Mutations in a minibinder against an actinomycete DUF5318 protein

The binder covered a surface of the DUF5318 domain-containing protein from Actinomycetes where strands bearing aromatic and aliphatic side chains met neighboring helices and loops. All structures and effects described here were predicted by computation and judged at the interface, not measured.

Target sequence: MRIQRQVVDYALQRRSVLAEVYAGRTGVSEVCDANPYLLRAAKFHGKGSDVVCPICRKEQLTLVSWVFGEKLGPVNGSARTAEELVRLAASREEFSVHVVEVCRTCSWNHLVQSYVLGAVPAPKRRRSTGSQGPSRRTATE

Starting minibinder, 63 residues: NPDEIEKSFFGMMLMIAAQALLLGTPYFTRRQVRRALRYLSEREARRFVSQRMYDALIAYARQ

The predicted pose of the binder on its target:
């Protein structure tokens, strides 16, 4: 069972960005700019969602999860499936996960959520272990 | 090709960092961004991020 910490949800920002696009203050080309690496990750490592692309409305968005962490070695900065995230979270080291939604038709892309997985924070003690991130504001593990 | 793998890792980190930064909730530190920007030339970074994103990352790294 995965316990997510330091969760950032980008739903409000996404709504704001879309409002600017619909108003014509932001061009479609400025937000439909998924790079080839993101599009490839969506094809091979992506997970379908129920959310219809807010720009072209021609397909349901694909979610891609990217991982970053000092101790991930070759995995650092790569796209991972949900199954792979479960295996990585069993490791003793913290890493961040960044979920990006992608339209493979029009190249809309946007951050959905960011959070931390891995190493369980130490129990409350005098002087924490010096690990990153306070445990007080994150979900319990 | 190890160089291409490392460029891809830093490039995707910059893409995510730029989006988080421009959305007002930076997730990566100035130091992490600066390291990636030292590794990638502007031309190489532009394969992953727009000019607007690149300029924002440069400004952020200078703080």
């Amino acid at each position: 069972m995965r316990i997510q910490r330091q969760v950032v949800d980008y739903a409000l920002q996404r709504r704001s960005v879309l409002a600017e696009v619909y108003a014509g203050r932001t061009g479609v080309s400025e937000v439909c700019d998924a790079n080839p690496y993101l599009l490839r990750a969506a094809k091979f490592h992506g997970k379908g969602s129920d959310v219809v692309c807010p720009i072209c409305r021609k397909e349901q968005l694909t979610l891609v999860s990217w991982v970053f962490g000092e101790k991930l070695g070759p995995v650092n900065g790569s796209a991972r499936t949900a199954e792979e995230l479960v295996r990585l979270a069993a490791s003793r080291e913290e890493f961040s996960v960044h979920v990006v939604e992608v339209c493979r038709t029009c190249s809309w892309n946007h951050l959905v959520q960011s959070y931390v997985l891995g190493a369980v924070p130490a129990p409350k003690r005098r002087r924490s272990t010096g690990s990153q991130g306070p445990s007080r504001r994150t979900a319990t593990e | 090709n190890p160089d291409e793998i490392e460029k891809s890792f830093f490039g995707m980190m910059l893409m995510i960092a730029a989006q988080a930064l421009l959305l007002g909730t930076p997730y990566f530190t100035r130091r992490q961004v600066r390291r990636a920007l030292r590794y990638l030339s502007e031309r190489e970074a532009r394969r992953f991020v727009s000019q607007r994103m690149y300029d924002a990352l440069i400004a952020y790294a200078r703080q």

The binder's first helix ran from target Tyr37 and Leu38, across the strand residues Trp66, Phe68 and His98, to Tyr10 and Gln13. The loop after it also rested on the strands, and the third helix met target Asn35 and Tyr37.

The first design carried p.Ile16Glu, in the first helix, where isoleucine lay against target Trp66, Phe68 and His98. Computed binding went down sharply from the start. No reliable pose emerged, probably because burying a carboxylate among these rings costs it its water without supplying a good partner.

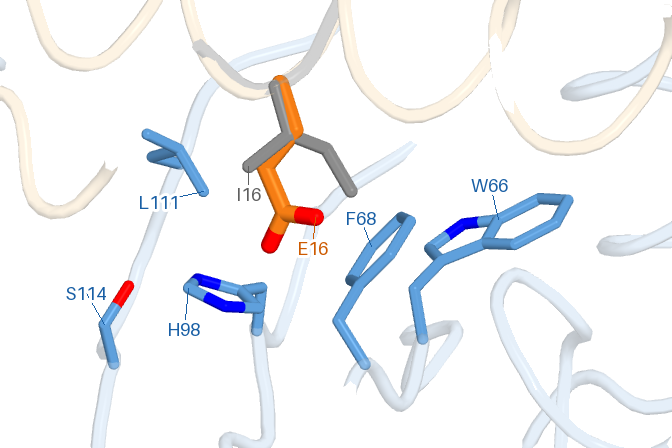
p.Ile16Glu laid onto the starting pose near target Trp66, Phe68 and His98, with the old side chain gray, the new one orange and target residues blue. Here and below, any dashes link polar atoms that lie close in one sampled model; only those that persist from model to model count as bonds in the text.

One helical turn along, p.Ala20Leu enlarged an alanine that only grazed target Tyr10 and Leu111. This design came out far behind the start in the prediction. Leucine met target Leu111, but the binder shifted. Despite some new contacts, its Gln19 lost a hydrogen bond to the target Leu111 backbone, and its Tyr27 left target Val8 and Ser114. There seemed to be too little room for leucine.

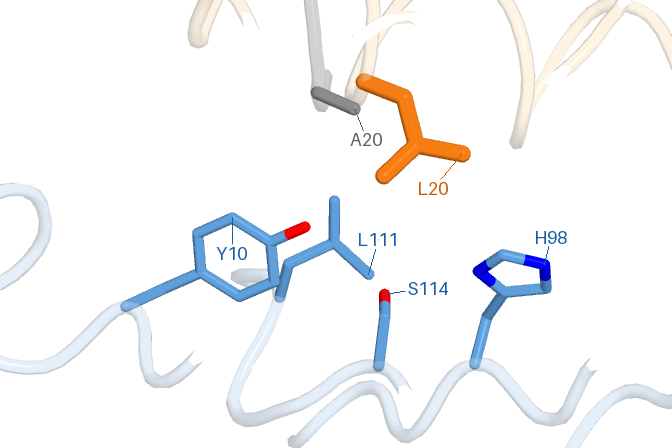
p.Ala20Leu beside target Tyr10, His98, Leu111 and Ser114.

In the binder's loop, p.Phe28Ser replaced a ring that rested on target Phe68 and His98. Predicted affinity decreased relative to the start. Serine kept no consistent contact and was presumably too short and polar to cover the two rings.

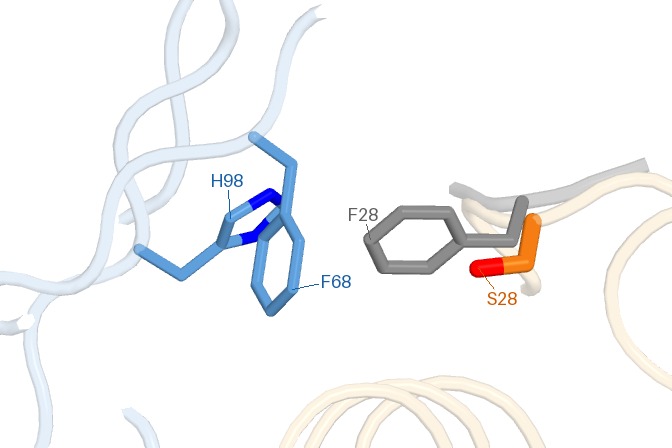
p.Phe28Ser with target Phe68 and His98.

The mutation p.Phe48His altered a third-helix residue that leaned on target Tyr37 and made a backbone hydrogen bond to target Asn35. The result was a much poorer predicted binder than the start. Histidine kept both interactions, so the contacts did not explain the drop.

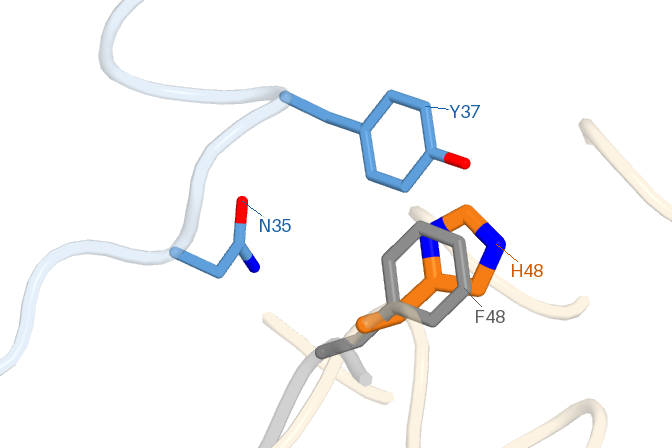
p.Phe48His with target Asn35 and Tyr37.

Back in the loop, p.Phe28Val put a branched hydrophobic residue where phenylalanine had touched target Phe68 and His98. Computed binding went far down against the start. The binder could not be placed with confidence. Together with the serine result, this suggested that the site needed the reach or flat face of a ring.

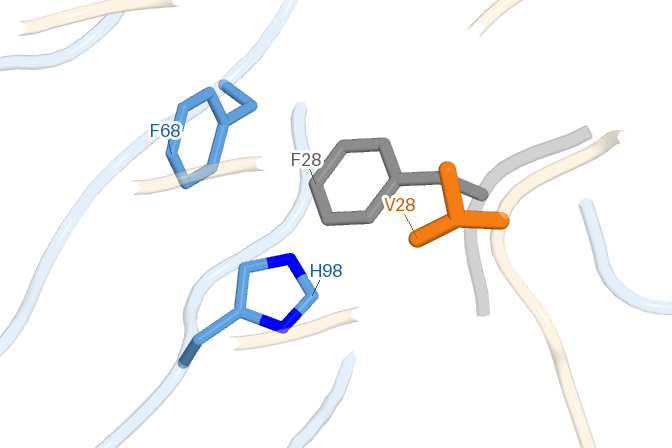
p.Phe28Val beside target Phe68 and His98.

With p.Phe48Trp, a larger ring replaced the phenylalanine at target Asn35 and Tyr37. Predicted affinity decreased steeply from the start, and the complex had no dependable pose. The indole may have been too bulky for a space that accommodated phenylalanine.

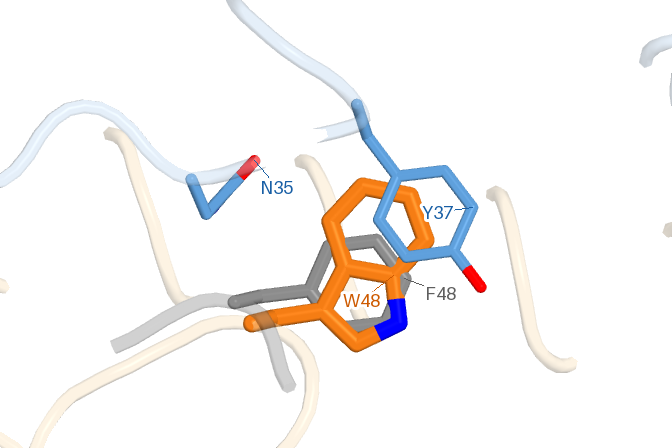
p.Phe48Trp near target Asn35 and Tyr37.

Near the end of the first helix, p.Leu23Arg introduced a charge where leucine contacted target Tyr10, Gln13 and His110. In the prediction it came out far behind the start. Arginine lay along target Gln13, Val17 and His110 and hydrogen-bonded to the histidine, while binder Arg52 gained a salt bridge to target Glu30. These additions apparently could not repay the lost packing on target Tyr10 or the cost of partly burying a charge.

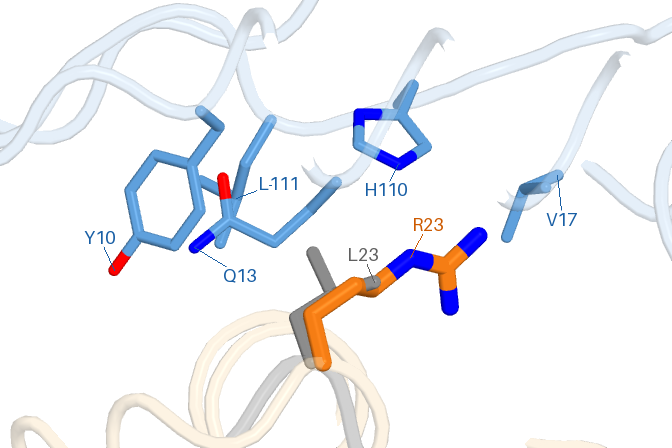
p.Leu23Arg among target Tyr10, Gln13, Val17 and His110.

Next, p.Met13Trp exchanged a flexible first-helix side chain on target Phe68 for a rigid one. This was a far poorer predicted binder than the start. Tryptophan still touched Phe68, and binder Thr25 picked up target Tyr10, but binder Tyr27 lost target Val8 and Ser114, and binder Phe28 lost target Phe68. The large ring probably crowded the loop out of position.

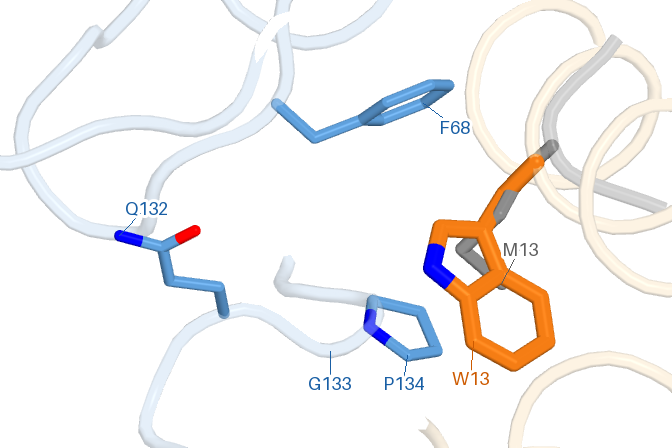
p.Met13Trp with target Phe68, Gln132, Gly133 and Pro134.

Early in the first helix, p.Ser8Val changed a small polar residue lying against target Tyr37. Computed binding went up, and this design became the running best. Valine kept that contact, while binder Met15 reached target Leu38 and binder Tyr27 reached target Ser96. Its methyl groups likely suited the tyrosine ring better than a hydroxyl had.

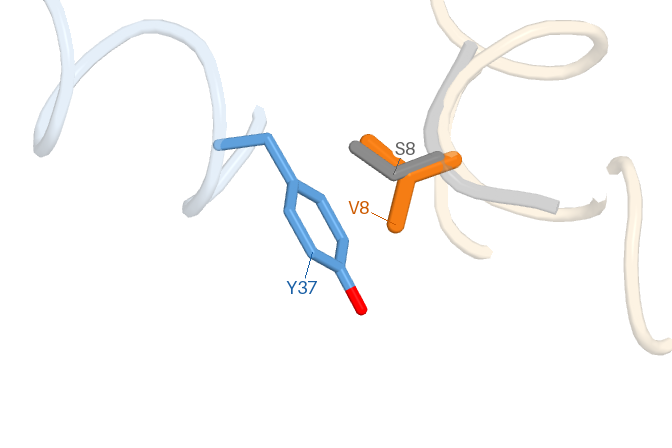
p.Ser8Val beside target Tyr37.

On that background, p.Val8Ile added a carbon to the binder side chain facing target Tyr37. Predicted affinity was essentially unchanged, and valine was kept. Isoleucine touched the same tyrosine, suggesting that the extra carbon found little more to cover.

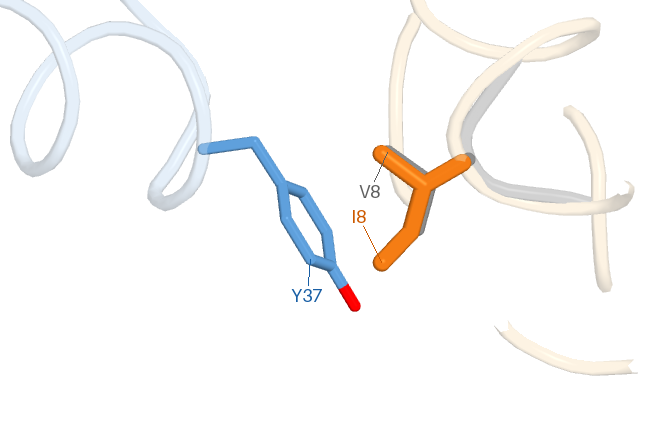
p.Val8Ile beside target Tyr37.

The mutation p.Phe48His was then made alongside binder Val8, again replacing the phenylalanine at target Asn35 and Tyr37. Computed binding went down heavily from the running best. Both local interactions survived, although binder Met15 slipped off target Leu38. Histidine may have been too polar here, just as tryptophan may have been too large.

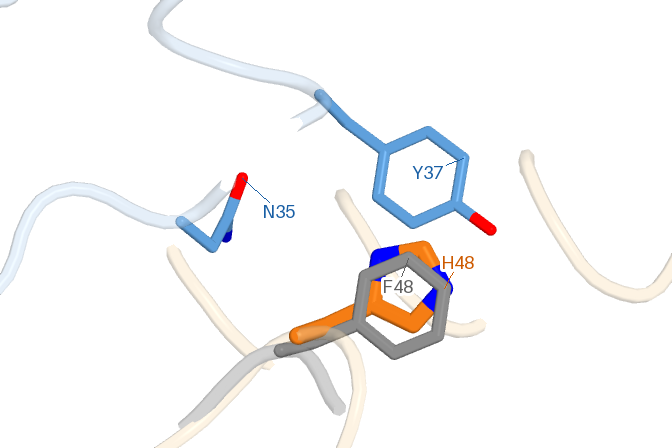
p.Phe48His in the binder carrying Val8, with target Asn35 and Tyr37.

With p.Ile16Phe, an aromatic ring replaced the isoleucine over target Trp66, Phe68 and His98. The design came out ahead in the prediction and became the running best, carrying binder Val8 and Phe16. Phenylalanine held the old contacts and extended to target Val100 and Leu111, though binder Met15 lost target Leu38. It probably filled this hydrophobic patch on the strands more completely.

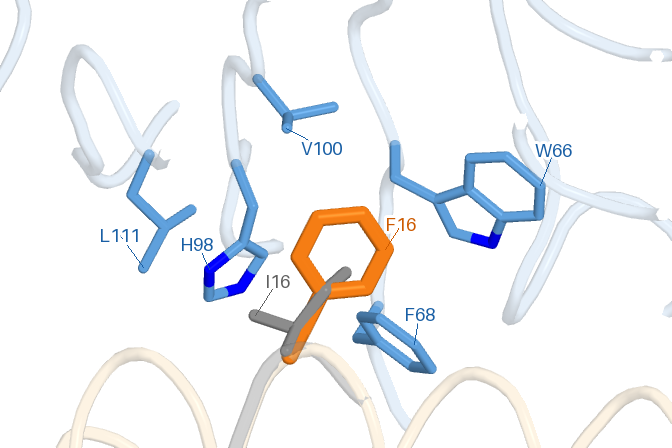
p.Ile16Phe among target Trp66, Phe68, His98, Val100 and Leu111.

In the fourth helix, p.Met53Lys changed a methionine that only brushed target Asp33. Computed binding stayed about level with the running best, and the mutation was not retained. Lysine formed a salt bridge with Asp33, while binder Thr25 lost touch with target Val8. An ion pair at the rim competes with water, which may be why it added so little.

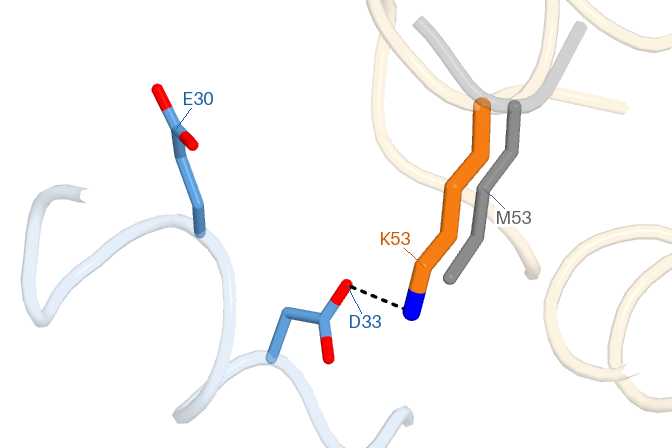
p.Met53Lys near target Glu30 and Asp33.

The design with p.Phe16Arg placed a positive charge where the ring contacted target Trp66, Phe68, His98, Val100 and Leu111. Predicted affinity decreased greatly from the running best. As with glutamate, no trustworthy pose was found, implying that this largely nonpolar patch accepted neither charge.

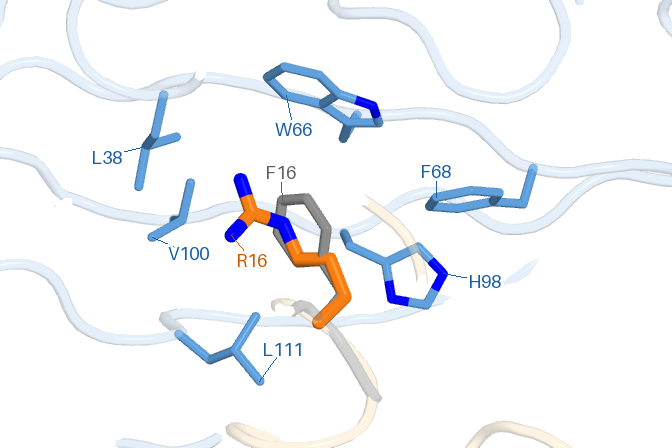
p.Phe16Arg laid onto the earlier design's pose, with target Trp66, Phe68, His98, Val100 and Leu111.

The mutation p.Leu23Ile moved the branch point of a side chain that now touched target Tyr10, Gln13, His110 and Leu111. It finished roughly even with the running best in the prediction, so leucine stayed. Isoleucine kept only target Tyr10 and Gln13. Binder Glu4 also lost a hydrogen bond to target Tyr37, and binder Thr25 left target Val8. Set beside arginine, this suggested that nonpolar contact with target Tyr10 mattered most here.

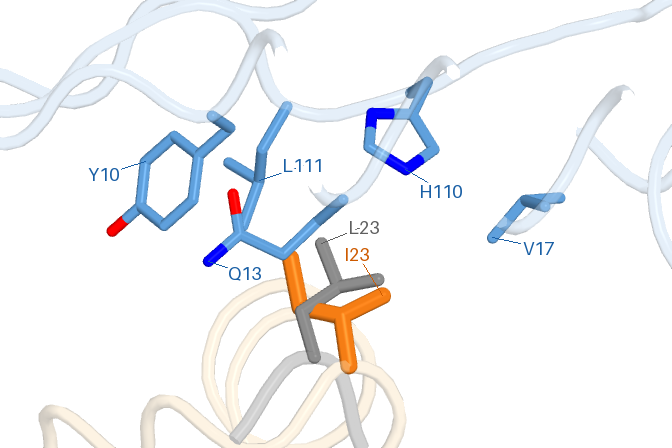
p.Leu23Ile with target Tyr10, Gln13, His110 and Leu111.

In the first helix, p.Met12Phe replaced a methionine lying among target Tyr37, Leu38 and Trp66. It gave a poorer predicted binder than the running best. Phenylalanine touched the same residues and binder Met15 regained target Leu38, so the contacts offered no clear cause. A flexible chain may simply have fitted this junction of helix and strand better.

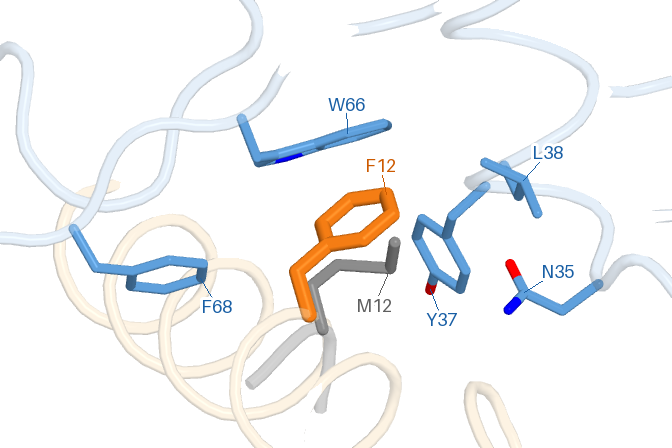
p.Met12Phe among target Tyr37, Leu38 and Trp66.

The best design overall was p.Ser8Val/p.Ile16Phe, a far better predicted binder than the start, with a confidently modelled interface.

Final sequence: NPDEIEKVFFGMMLMFAAQALLLGTPYFTRRQVRRALRYLSEREARRFVSQRMYDALIAYARQ

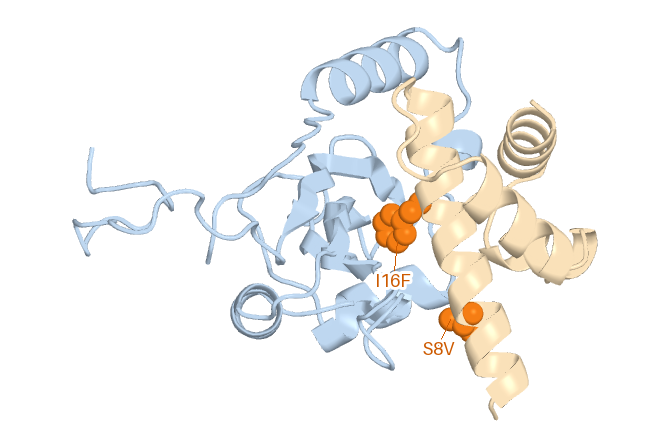
The whole final complex, with the target pale blue, the binder pale orange and the side chains of p.Ser8Val/p.Ile16Phe as orange spheres.

The predictions favored a closely fitted hydrophobic face on the binder's first helix. At its center, position 16 did best as phenylalanine, covering target Trp66, Phe68, His98, Val100 and Leu111. Binder position 8 preferred valine or isoleucine against target Tyr37, and position 23 took leucine or isoleucine against target Tyr10. Methionine at binder positions 12 and 13 and alanine at 20 were favored over the bulkier residues tried. Outside that helix, phenylalanine was preferred at position 28, on target Phe68 and His98, and at 48, on target Tyr37. Binder Gln19 supplied hydrogen bonds to target Asn109 and the Leu111 backbone, and binder Tyr27 rested on the strands, though neither was varied.

The predictions argued against charge at binder positions 16 and 23, added bulk at 12, 13 and 20, small side chains at 28, and histidine or tryptophan at 48. A salt bridge at the rim brought no clear benefit, and the gains in computed binding came with fuller nonpolar side chains at positions already touching the target.